Client: The target is the secretion system C-terminal sorting domain-containing protein from Chryseobacterium.

Target sequence: MKNLTTIFILLFLSLFSTSFTDHQNQWENEITECGLRMKFVKLRKTQEFEVPCKSQTKKFVIDYQLNNETVKLNFYNKSKKLIQSAELSGISKKEVSLDYSGSFVVQISSKGGTGSVVIRTN

Starting minibinder: SEIIRELDELKEKHDDFFAEDFSIRKYEMMMASFEVMRVILQTEERKEFARLFHEALERHLRENRGKLPPRAVAFLEDAAEFFRRVAEAN

Here is the predicted structure of the unmutated complex.
Amino acid sequence: MKNLTTIFILLFLSLFSTSFTDHQNQWENEITECGLRMKFVKLRKTQEFEVPCKSQTKKFVIDYQLNNETVKLNFYNKSKKLIQSAELSGISKKEVSLDYSGSFVVQISSKGGTGSVVIRTN
Amino acid sequence: SEIIRELDELKEKHDDFFAEDFSIRKYEMMMASFEVMRVILQTEERKEFARLFHEALERHLRENRGKLPPRAVAFLEDAAEFFRRVAEAN
Repeated sequence: MKNLTTIFILLFLSLFSTSFTDHQNQWENEITECGLRMKFVKLRKTQEFEVPCKSQTKKFVIDYQLNNETVKLNFYNKSKKLIQSAELSGISKKEVSLDYSGSFVVQISSKGGTGSVVIRTN
Repeated sequence: SEIIRELDELKEKHDDFFAEDFSIRKYEMMMASFEVMRVILQTEERKEFARLFHEALERHLRENRGKLPPRAVAFLEDAAEFFRRVAEAN
């Protein structure tokens, strides 16, 4: 008991032992072939990501773990035409069926959403 | 309970600091830490935990105040006071 308490306290205080920077570390992403993985804190800006994809997409599979703030996704083709959208909150999974081929742009926006969103295609 | 409400208020008061000044990893660790504290504060061991944490927070402030940004100091001071109150409550 006391050892676990001491370990927790030391780990907690280590969050305040390292240098704080002015860098904005509120966003991380990874773009893969036909996929996009995003992690963010208090998202308040619109971001766009071009996702390369050579194959035909039968559905977008969206796994998300978010707070209660709504996060909106818009999917555009290369000509900036909207091909799908989704509104996300909480922890769940959505599948959006479509018949689309090629690369696409994912636009994400929120008034303070926090968490992760993983987009894959089938 | 009032202790959990006060913990939630401490977290909310400083959330902008956590979100703006921490990396995503550190923010996640801070949020997980609040959840651990939420659990411990509902146990019979809450007073001893709070006493130890208060002492550690005060030592950390004494040793590091001049090296910490103002918002970090403000949070640590609020946290130290919160845990002092939990340790001394009847």

Consultant: Every structure and every effect on binding we discuss is computed, not measured.

Client: The first design is p.Ser33Phe. The binder's Ser33, in helix 2, lies against target Phe8 and Phe12. Does binding improve over the template, meaning the best design so far?

Consultant: No, predicted binding is on a par, so the template stays. The ring keeps both contacts and adds target Leu11 and Leu15. It suits this greasy helix, but extra contact need not bring a gain.

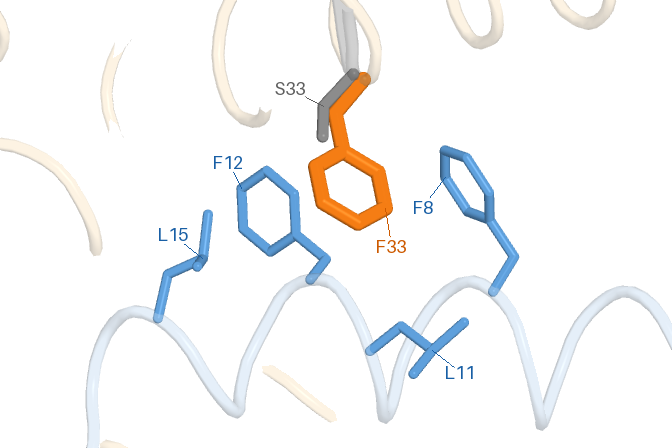
p.Ser33Phe beside target Phe8, Leu11, Phe12 and Leu15, with the old side chain gray, the new one orange and target residues blue. Each close-up shows one of several predicted models, with close polar atoms joined by dashes; some don't hold up in repeat predictions, and the text doesn't count them.

Client: In helix 1, Asp21 grazes target Phe20. In helix 2, Ile24 touches target Gln26, Trp27, Glu28 and Lys39, with a backbone hydrogen bond to Asn25. Does p.Asp21Phe/p.Ile24Phe impair binding?

Consultant: No, predicted binding is left intact. Phe21 settles against target Phe20, while Phe24 meets target Lys39, Phe40 and Val41 and gives up the backbone bond. Gains and losses may cancel.

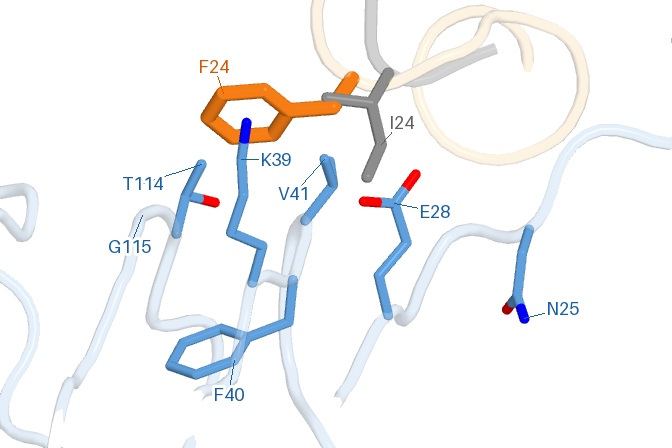
p.Ile24Phe with target Asn25, Glu28, Lys39, Phe40 and Val41.

Client: Lys26, in helix 2, hydrogen-bonds to target Thr18. Rate p.Lys26Arg as positive, negative or null for affinity.

Consultant: Null, most likely, by the prediction. Arginine keeps the charge and trades that bond for contact with target Leu15, apparently an even exchange.

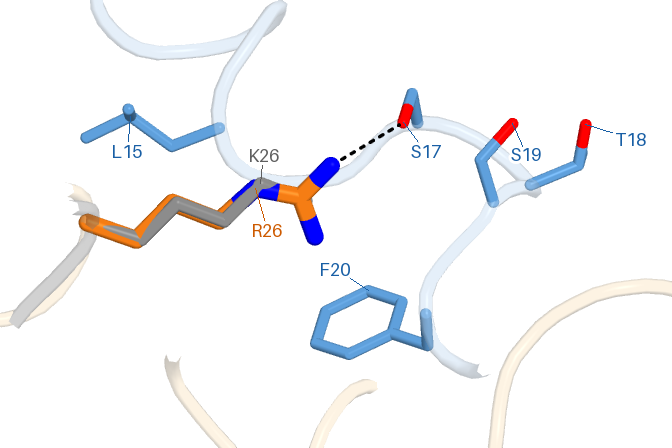
p.Lys26Arg near target Leu15 and Thr18.

Client: In helix 1, Asp16 forms a salt bridge with target Lys42, and Glu20 brushes target Gln26. Does p.Asp16Glu/p.Glu20Gln hold on more tightly?

Consultant: Seemingly not; its modelled grip stays similar. The longer Glu16 pairs with target Arg44 instead, and Gln20 remains peripheral. One salt bridge probably stands in for the other.

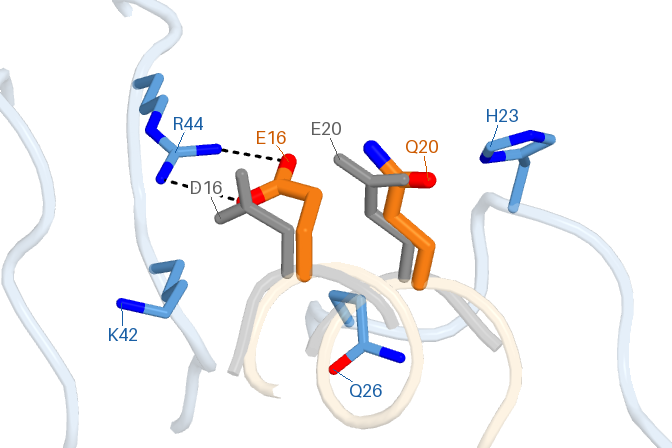
p.Asp16Glu/p.Glu20Gln with target His23, Gln26, Lys42 and Arg44.

Client: Glu45, in helix 3, rests on target Met1. Can I order p.Glu45Phe without worrying about losing binding?

Consultant: Yes, binding is expected to hold steady. The ring also rests on target Met1, and a probably mobile chain end offers little to grip.

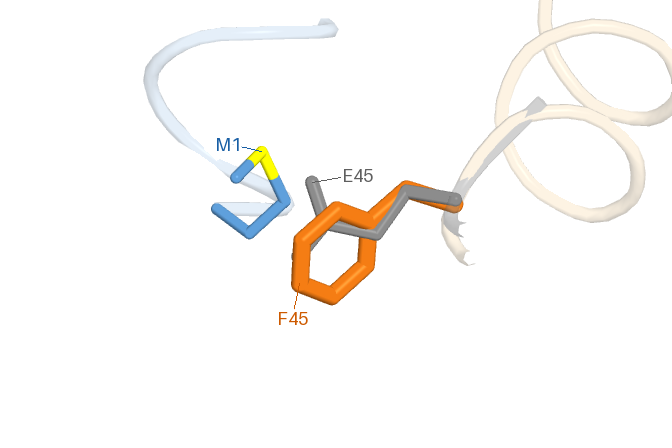
p.Glu45Phe beside target Met1.

Client: Ile24 lies along target Gln26 to Glu28 and Lys39, and Met29, also in helix 2, touches target Leu15. Does p.Ile24Leu/p.Met29Gln make a better binder?

Consultant: No, it is predicted to be no different. Leu24 keeps the backbone bond to target Asn25 and shifts toward Phe40 and Val41. Gln29 still reaches target Leu15, so similar size may be enough.

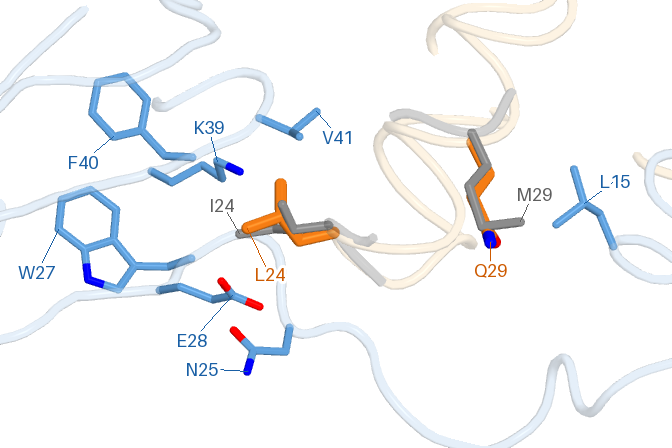
p.Ile24Leu/p.Met29Gln with target Leu15, Asn25, Glu28 and Lys39 to Val41.

Client: Asp15, in helix 1, also forms a salt bridge with target Lys42, while Ile24 and Ser33 sit as before. Compared with the template, does p.Asp15Val/p.Ile24Phe/p.Ser33Phe improve binding?

Consultant: No, computed binding is on a par. Val15 only skims target Asn67, Phe24 meets target Lys39 and Val41, and Phe33 again covers the target helix. Both salt bridges to target Lys42 vanish, so they seem dispensable or compensated for. The starting design remains the template.

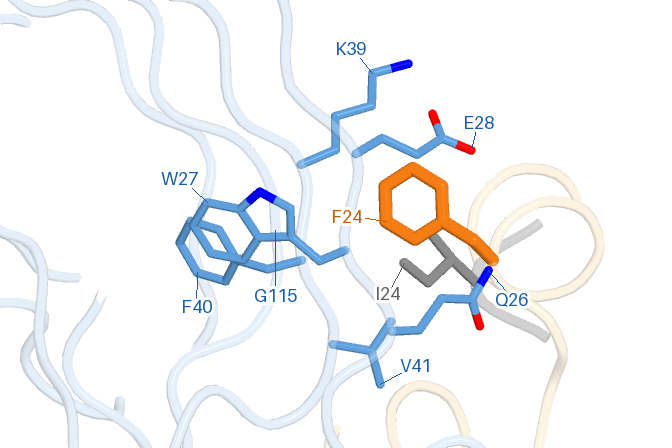
p.Ile24Phe with target Gln26, Glu28, Lys39 and Val41.

Client: Glu12, in helix 1, has no lasting partner on the target. Asp15 pairs with target Lys42, and Ile24 touches target Gln26 to Glu28 and Lys39. Does p.Glu12His/p.Asp15Val/p.Ile24Phe impair binding?

Consultant: No, it greatly improves predicted binding and becomes the template. His12 hydrogen-bonds to target Asn68 and the Leu66 backbone, and touches Gly90 and Ile91. Val15 meets target Leu66 and Asn67, Phe24 lies over target Glu28, Asn29, Arg37 and Lys39, and the binder's Lys11 now reaches target Gln65 and Ile91.

Helix 1 has found a new patch. The other two substitutions brought no gain alongside Phe33, which points to histidine, a ring able to both pack and hydrogen-bond. It may still need its companions.

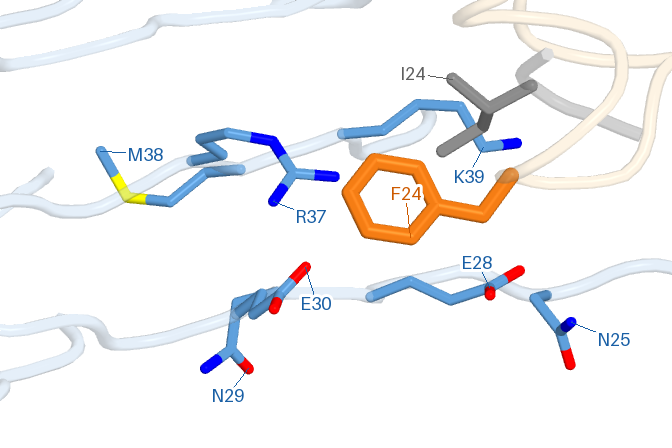
p.Ile24Phe with target Glu28, Asn29, Arg37 and Lys39.

Client: Phe24 now covers that strand surface, Lys26 bonds to the target's Ser19 backbone, and Met29 touches target Leu15. How do you rate p.Phe24Ile/p.Lys26Ala/p.Met29Arg for affinity?

Consultant: Negative, most likely; the prediction is weaker, so the template stays. Ile24 slides toward target Phe40 and Val41, Ala26 loses the bond, and Arg29 hydrogen-bonds to target Ser14 and the Leu11 backbone. The binder's Lys11 lets go of target Gln65 and Ile91. The new patch may be loosened, but no single substitution can be blamed.

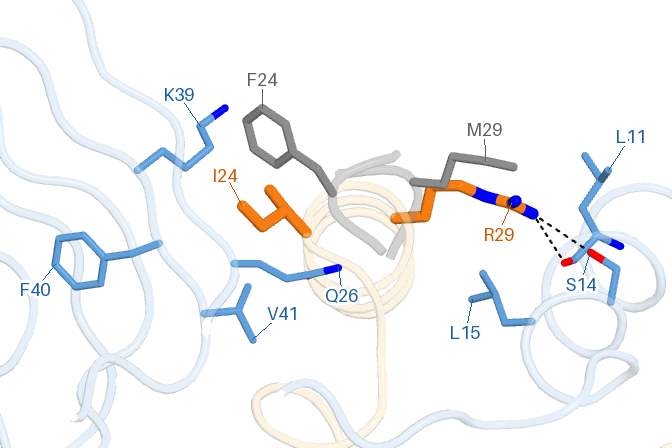
p.Phe24Ile and p.Met29Arg with target Leu11, Ser14, Leu15 and Lys39 to Val41.

Client: Phe75, in helix 4, sits against target Phe12 and Phe16. Does p.Phe75Lys hold the target more tightly?

Consultant: Seemingly not; its predicted grip loosens sharply, and no reliable bound structure emerges. A charge replacing a ring in this aromatic cluster is probably costly to bury, and may also unsettle the binder's fold.

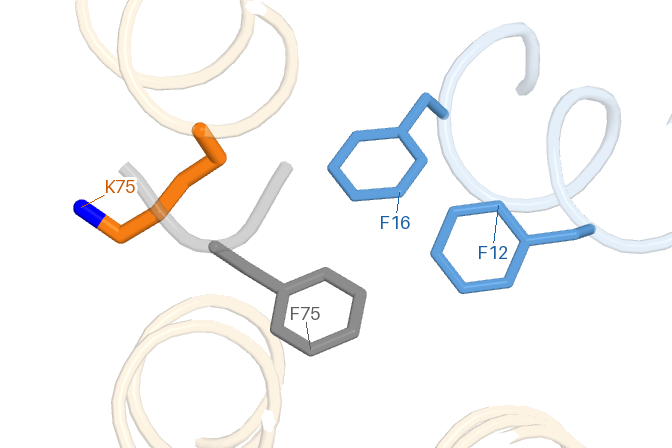
p.Phe75Lys with target Phe12 and Phe16.

Client: Lys26 bonds to the target's Ser19 backbone, Ala56 in helix 3 grazes target Ile9 and Leu13, and Pro69, in a loop, leans on target Phe20. Can I safely order p.Lys26Arg/p.Ala56Leu/p.Pro69Leu?

Consultant: No, predicted binding drops steeply, with no trustworthy placement on the target. Arg26 was tolerated earlier, so I suspect the others. Leucine may crowd position 56, or the loop may need proline's rigidity.

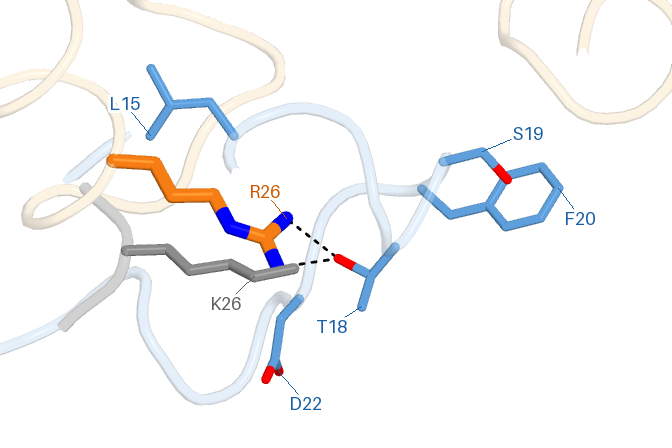
p.Lys26Arg near target Leu15, Thr18, Ser19 and Phe20.

Client: Asp21 skims target Phe20 and Asp22, and Met30, in helix 2, nestles among target Phe12, Leu15 and Phe16. Does p.Asp21Glu/p.Met30Arg make a better binder?

Consultant: No, a worse one, as modelled. Glu21 stays marginal. Arg30 bonds to the target's Leu15 backbone but loses Phe12, and the binder's Phe17 and Phe22 leave target Phe16. Charge in the hydrophobic cluster is the likelier cause, though it is not isolated.

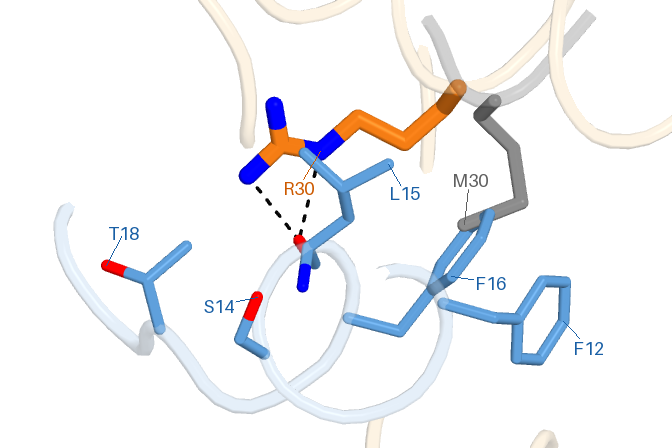
p.Met30Arg with target Phe12, Leu15 and Phe16.

Client: Lys11, in helix 1, touches target Gln65 and Ile91 and hydrogen-bonds to the former. Does p.Lys11Arg improve on the template?

Consultant: Yes, predicted binding improves, and this becomes the template. Arg11 touches the same residues without the hydrogen bond. Its broad, flat tip may cover them better, but the contacts do not really explain the gain.

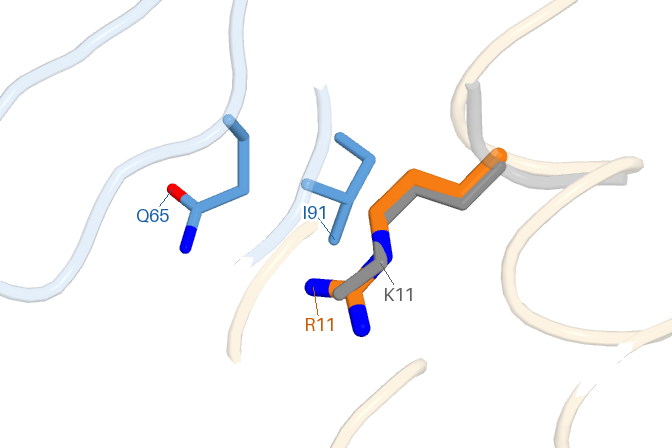
p.Lys11Arg with target Gln65 and Ile91.

Client: In helix 1, Lys13 makes no regular target contact, and Val15 rests on target Asn67. Does p.Lys13Glu/p.Val15Ser impair binding?

Consultant: Yes, predicted binding is badly impaired. Neither new residue engages the target, and the binder shifts. Arg11 loses target Gln65 and Ile91, and His12 its bond to target Asn68. Valine may brace this patch, though the charge reversal could matter too.

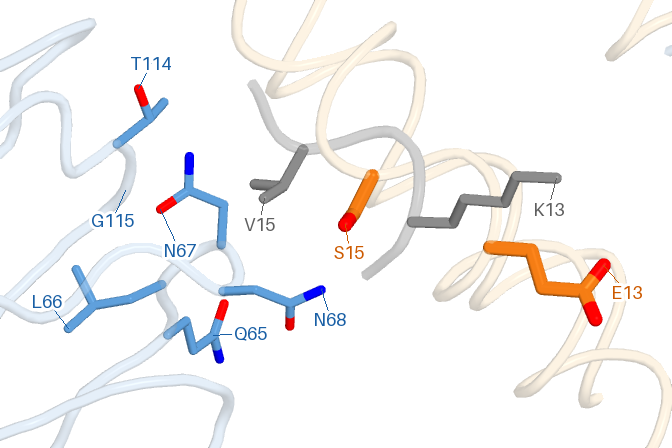
p.Lys13Glu/p.Val15Ser near target Gln65, Leu66, Asn67 and Asn68.

Client: Ser23, in the loop before helix 2, brushes target Lys39, and Glu48, in helix 3, brushes target Lys2. What is your rating of p.Ser23Gly/p.Glu48Asp?

Consultant: Negative, most likely, with a large predicted loss. Both light contacts disappear, and helix 1 slips from target Gln65 and Asn67. Such slight contacts hardly explain it. Glycine may slacken the loop, and aspartate suits helices less than glutamate.

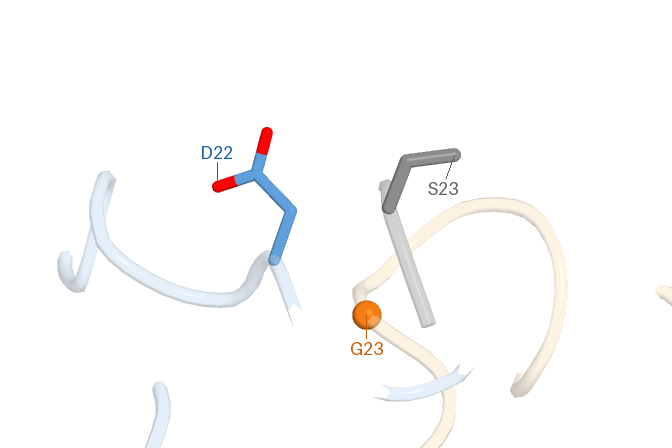
p.Ser23Gly near target Asp22.

Client: Phe22, in that loop, touches target Phe16 and Phe20, and its backbone bonds to target Lys39. Lys26 bonds to target Leu15 and Thr18, and Ala56 grazes target Ile9 and Leu13. Does p.Phe22Glu/p.Lys26Gly/p.Ala56Glu grip more tightly?

Consultant: Seemingly not; its computed grip loosens drastically, leaving no dependable complex. Two acids face hydrophobic surface, and glycine may weaken helix 2. Any of these could be responsible.

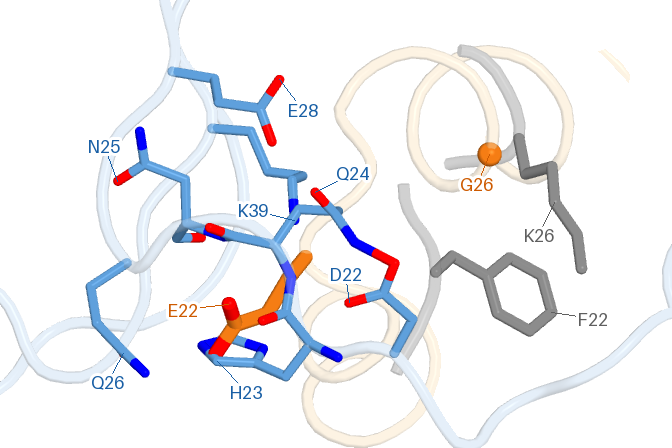
p.Phe22Glu and p.Lys26Gly laid onto the template's pose, near target Asp22, Gln24, Gln26 and Lys39.

Client: Tyr27, in helix 2, lies on target Lys39, Gly115 and Ser116, hydrogen-bonding to the last. Pro69 leans on target Phe20. Can I order p.Tyr27Glu/p.Pro69Ala without risking binding?

Consultant: No, binding is expected to fall steeply. Glu27 forms a salt bridge with target Lys39 and hydrogen bonds with Gln65 and Ser116, while Ala69 leaves target Phe20. Polar links apparently cannot replace the packing of one or both rings.

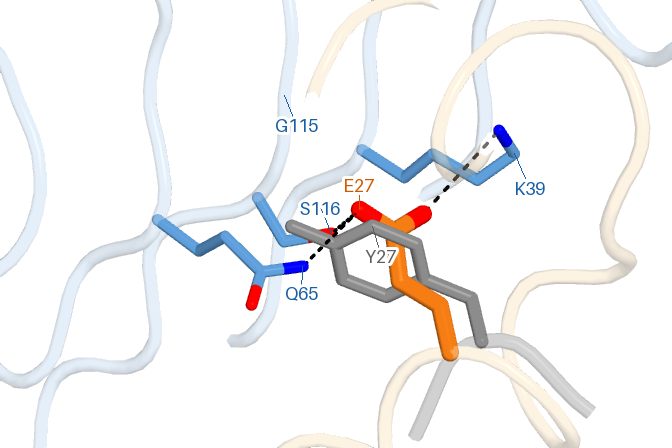
p.Tyr27Glu with target Lys39, Gln65, Gly115 and Ser116.

Client: Asp21 grazes target Phe20, and Gly66, in helix 3, has no stable target contact. Does p.Asp21Phe/p.Gly66Glu make a better binder?

Consultant: Yes, it is predicted to, and it becomes the template. Phe21 lies against target Phe20, a better match for that ring than an acid. Glu66 stays off the target but may steady its helix. Phe21 gave no gain in an earlier pairing, so the credit cannot be assigned.

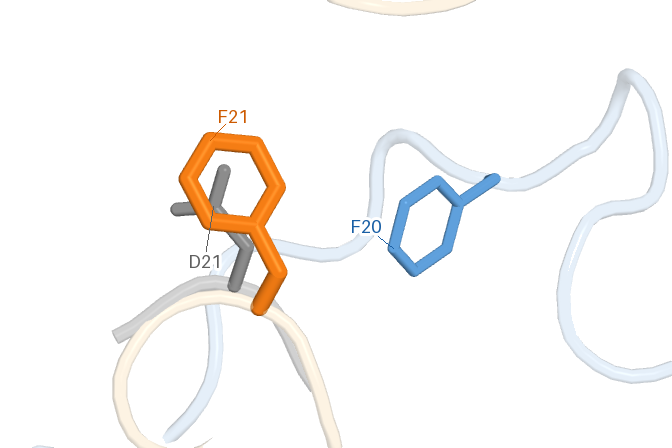
p.Asp21Phe beside target Phe20.

Client: Phe22 now touches target Leu15, Phe16 and Phe20, with its backbone bond to Lys39, and Lys26 rests on target Leu15. Does p.Phe22Tyr/p.Lys26Arg improve binding over the template?

Consultant: No, predicted binding is on a par, so the template stays. Tyr22 loses target Phe16 but gains a hydrogen bond to the Leu15 backbone, and Arg26 only skims that leucine. Keeping the ring and the charge seems sufficient.

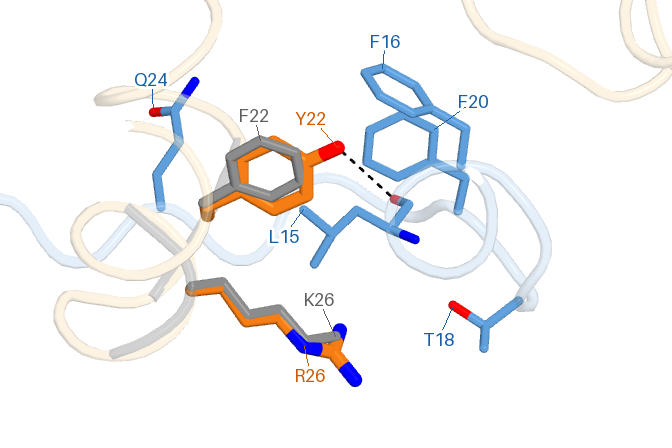
p.Phe22Tyr/p.Lys26Arg with target Leu15, Phe16, Thr18 and Phe20.

Client: Which design is best overall?

Consultant: The one carrying p.Lys11Arg/p.Glu12His/p.Asp15Val/p.Asp21Phe/p.Ile24Phe/p.Gly66Glu. It is predicted to bind far better than the start, with a confidently modelled interface.

Its sequence: SEIIRELDELRHKHVDFFAEFFSFRKYEMMMASFEVMRVILQTEERKEFARLFHEALERHLRENREKLPPRAVAFLEDAAEFFRRVAEAN

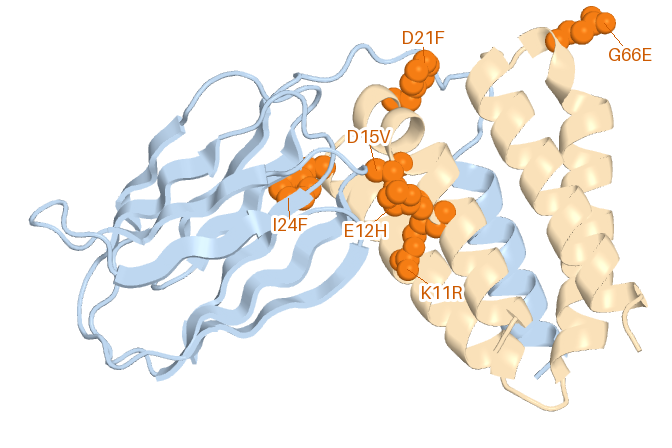
The whole final complex, with the target pale blue, the binder pale orange and side chains that differ from the start as orange spheres.

Client: What does this target want from a binder?

Consultant: The predictions favor a hydrophobic cradle for target Phe8, Phe12, Leu15, Phe16 and Phe20. The binder supplies it with rings at 17, 21, 22, 49, 53 and 75, along with Met30, Met37, Pro69 and Leu76. They also favor a second grip, with Arg11, His12 and Val15 on target Ile91, Asn68 and Asn67, and aromatics at 24 and 27 across the strands around target Lys39.

Extra bulk at binder position 33 or 45 brings no predicted gain, and 26 accepts lysine or arginine. The clearest thing to avoid is lysine at 75. Judging from combined substitutions, the predictions also disfavor charge at 22, 27 or 30, serine at 15, glycine at 23 or 26, and replacing Ala56 or Pro69. On this target, new polar bonds seem a poor trade for hydrophobic packing.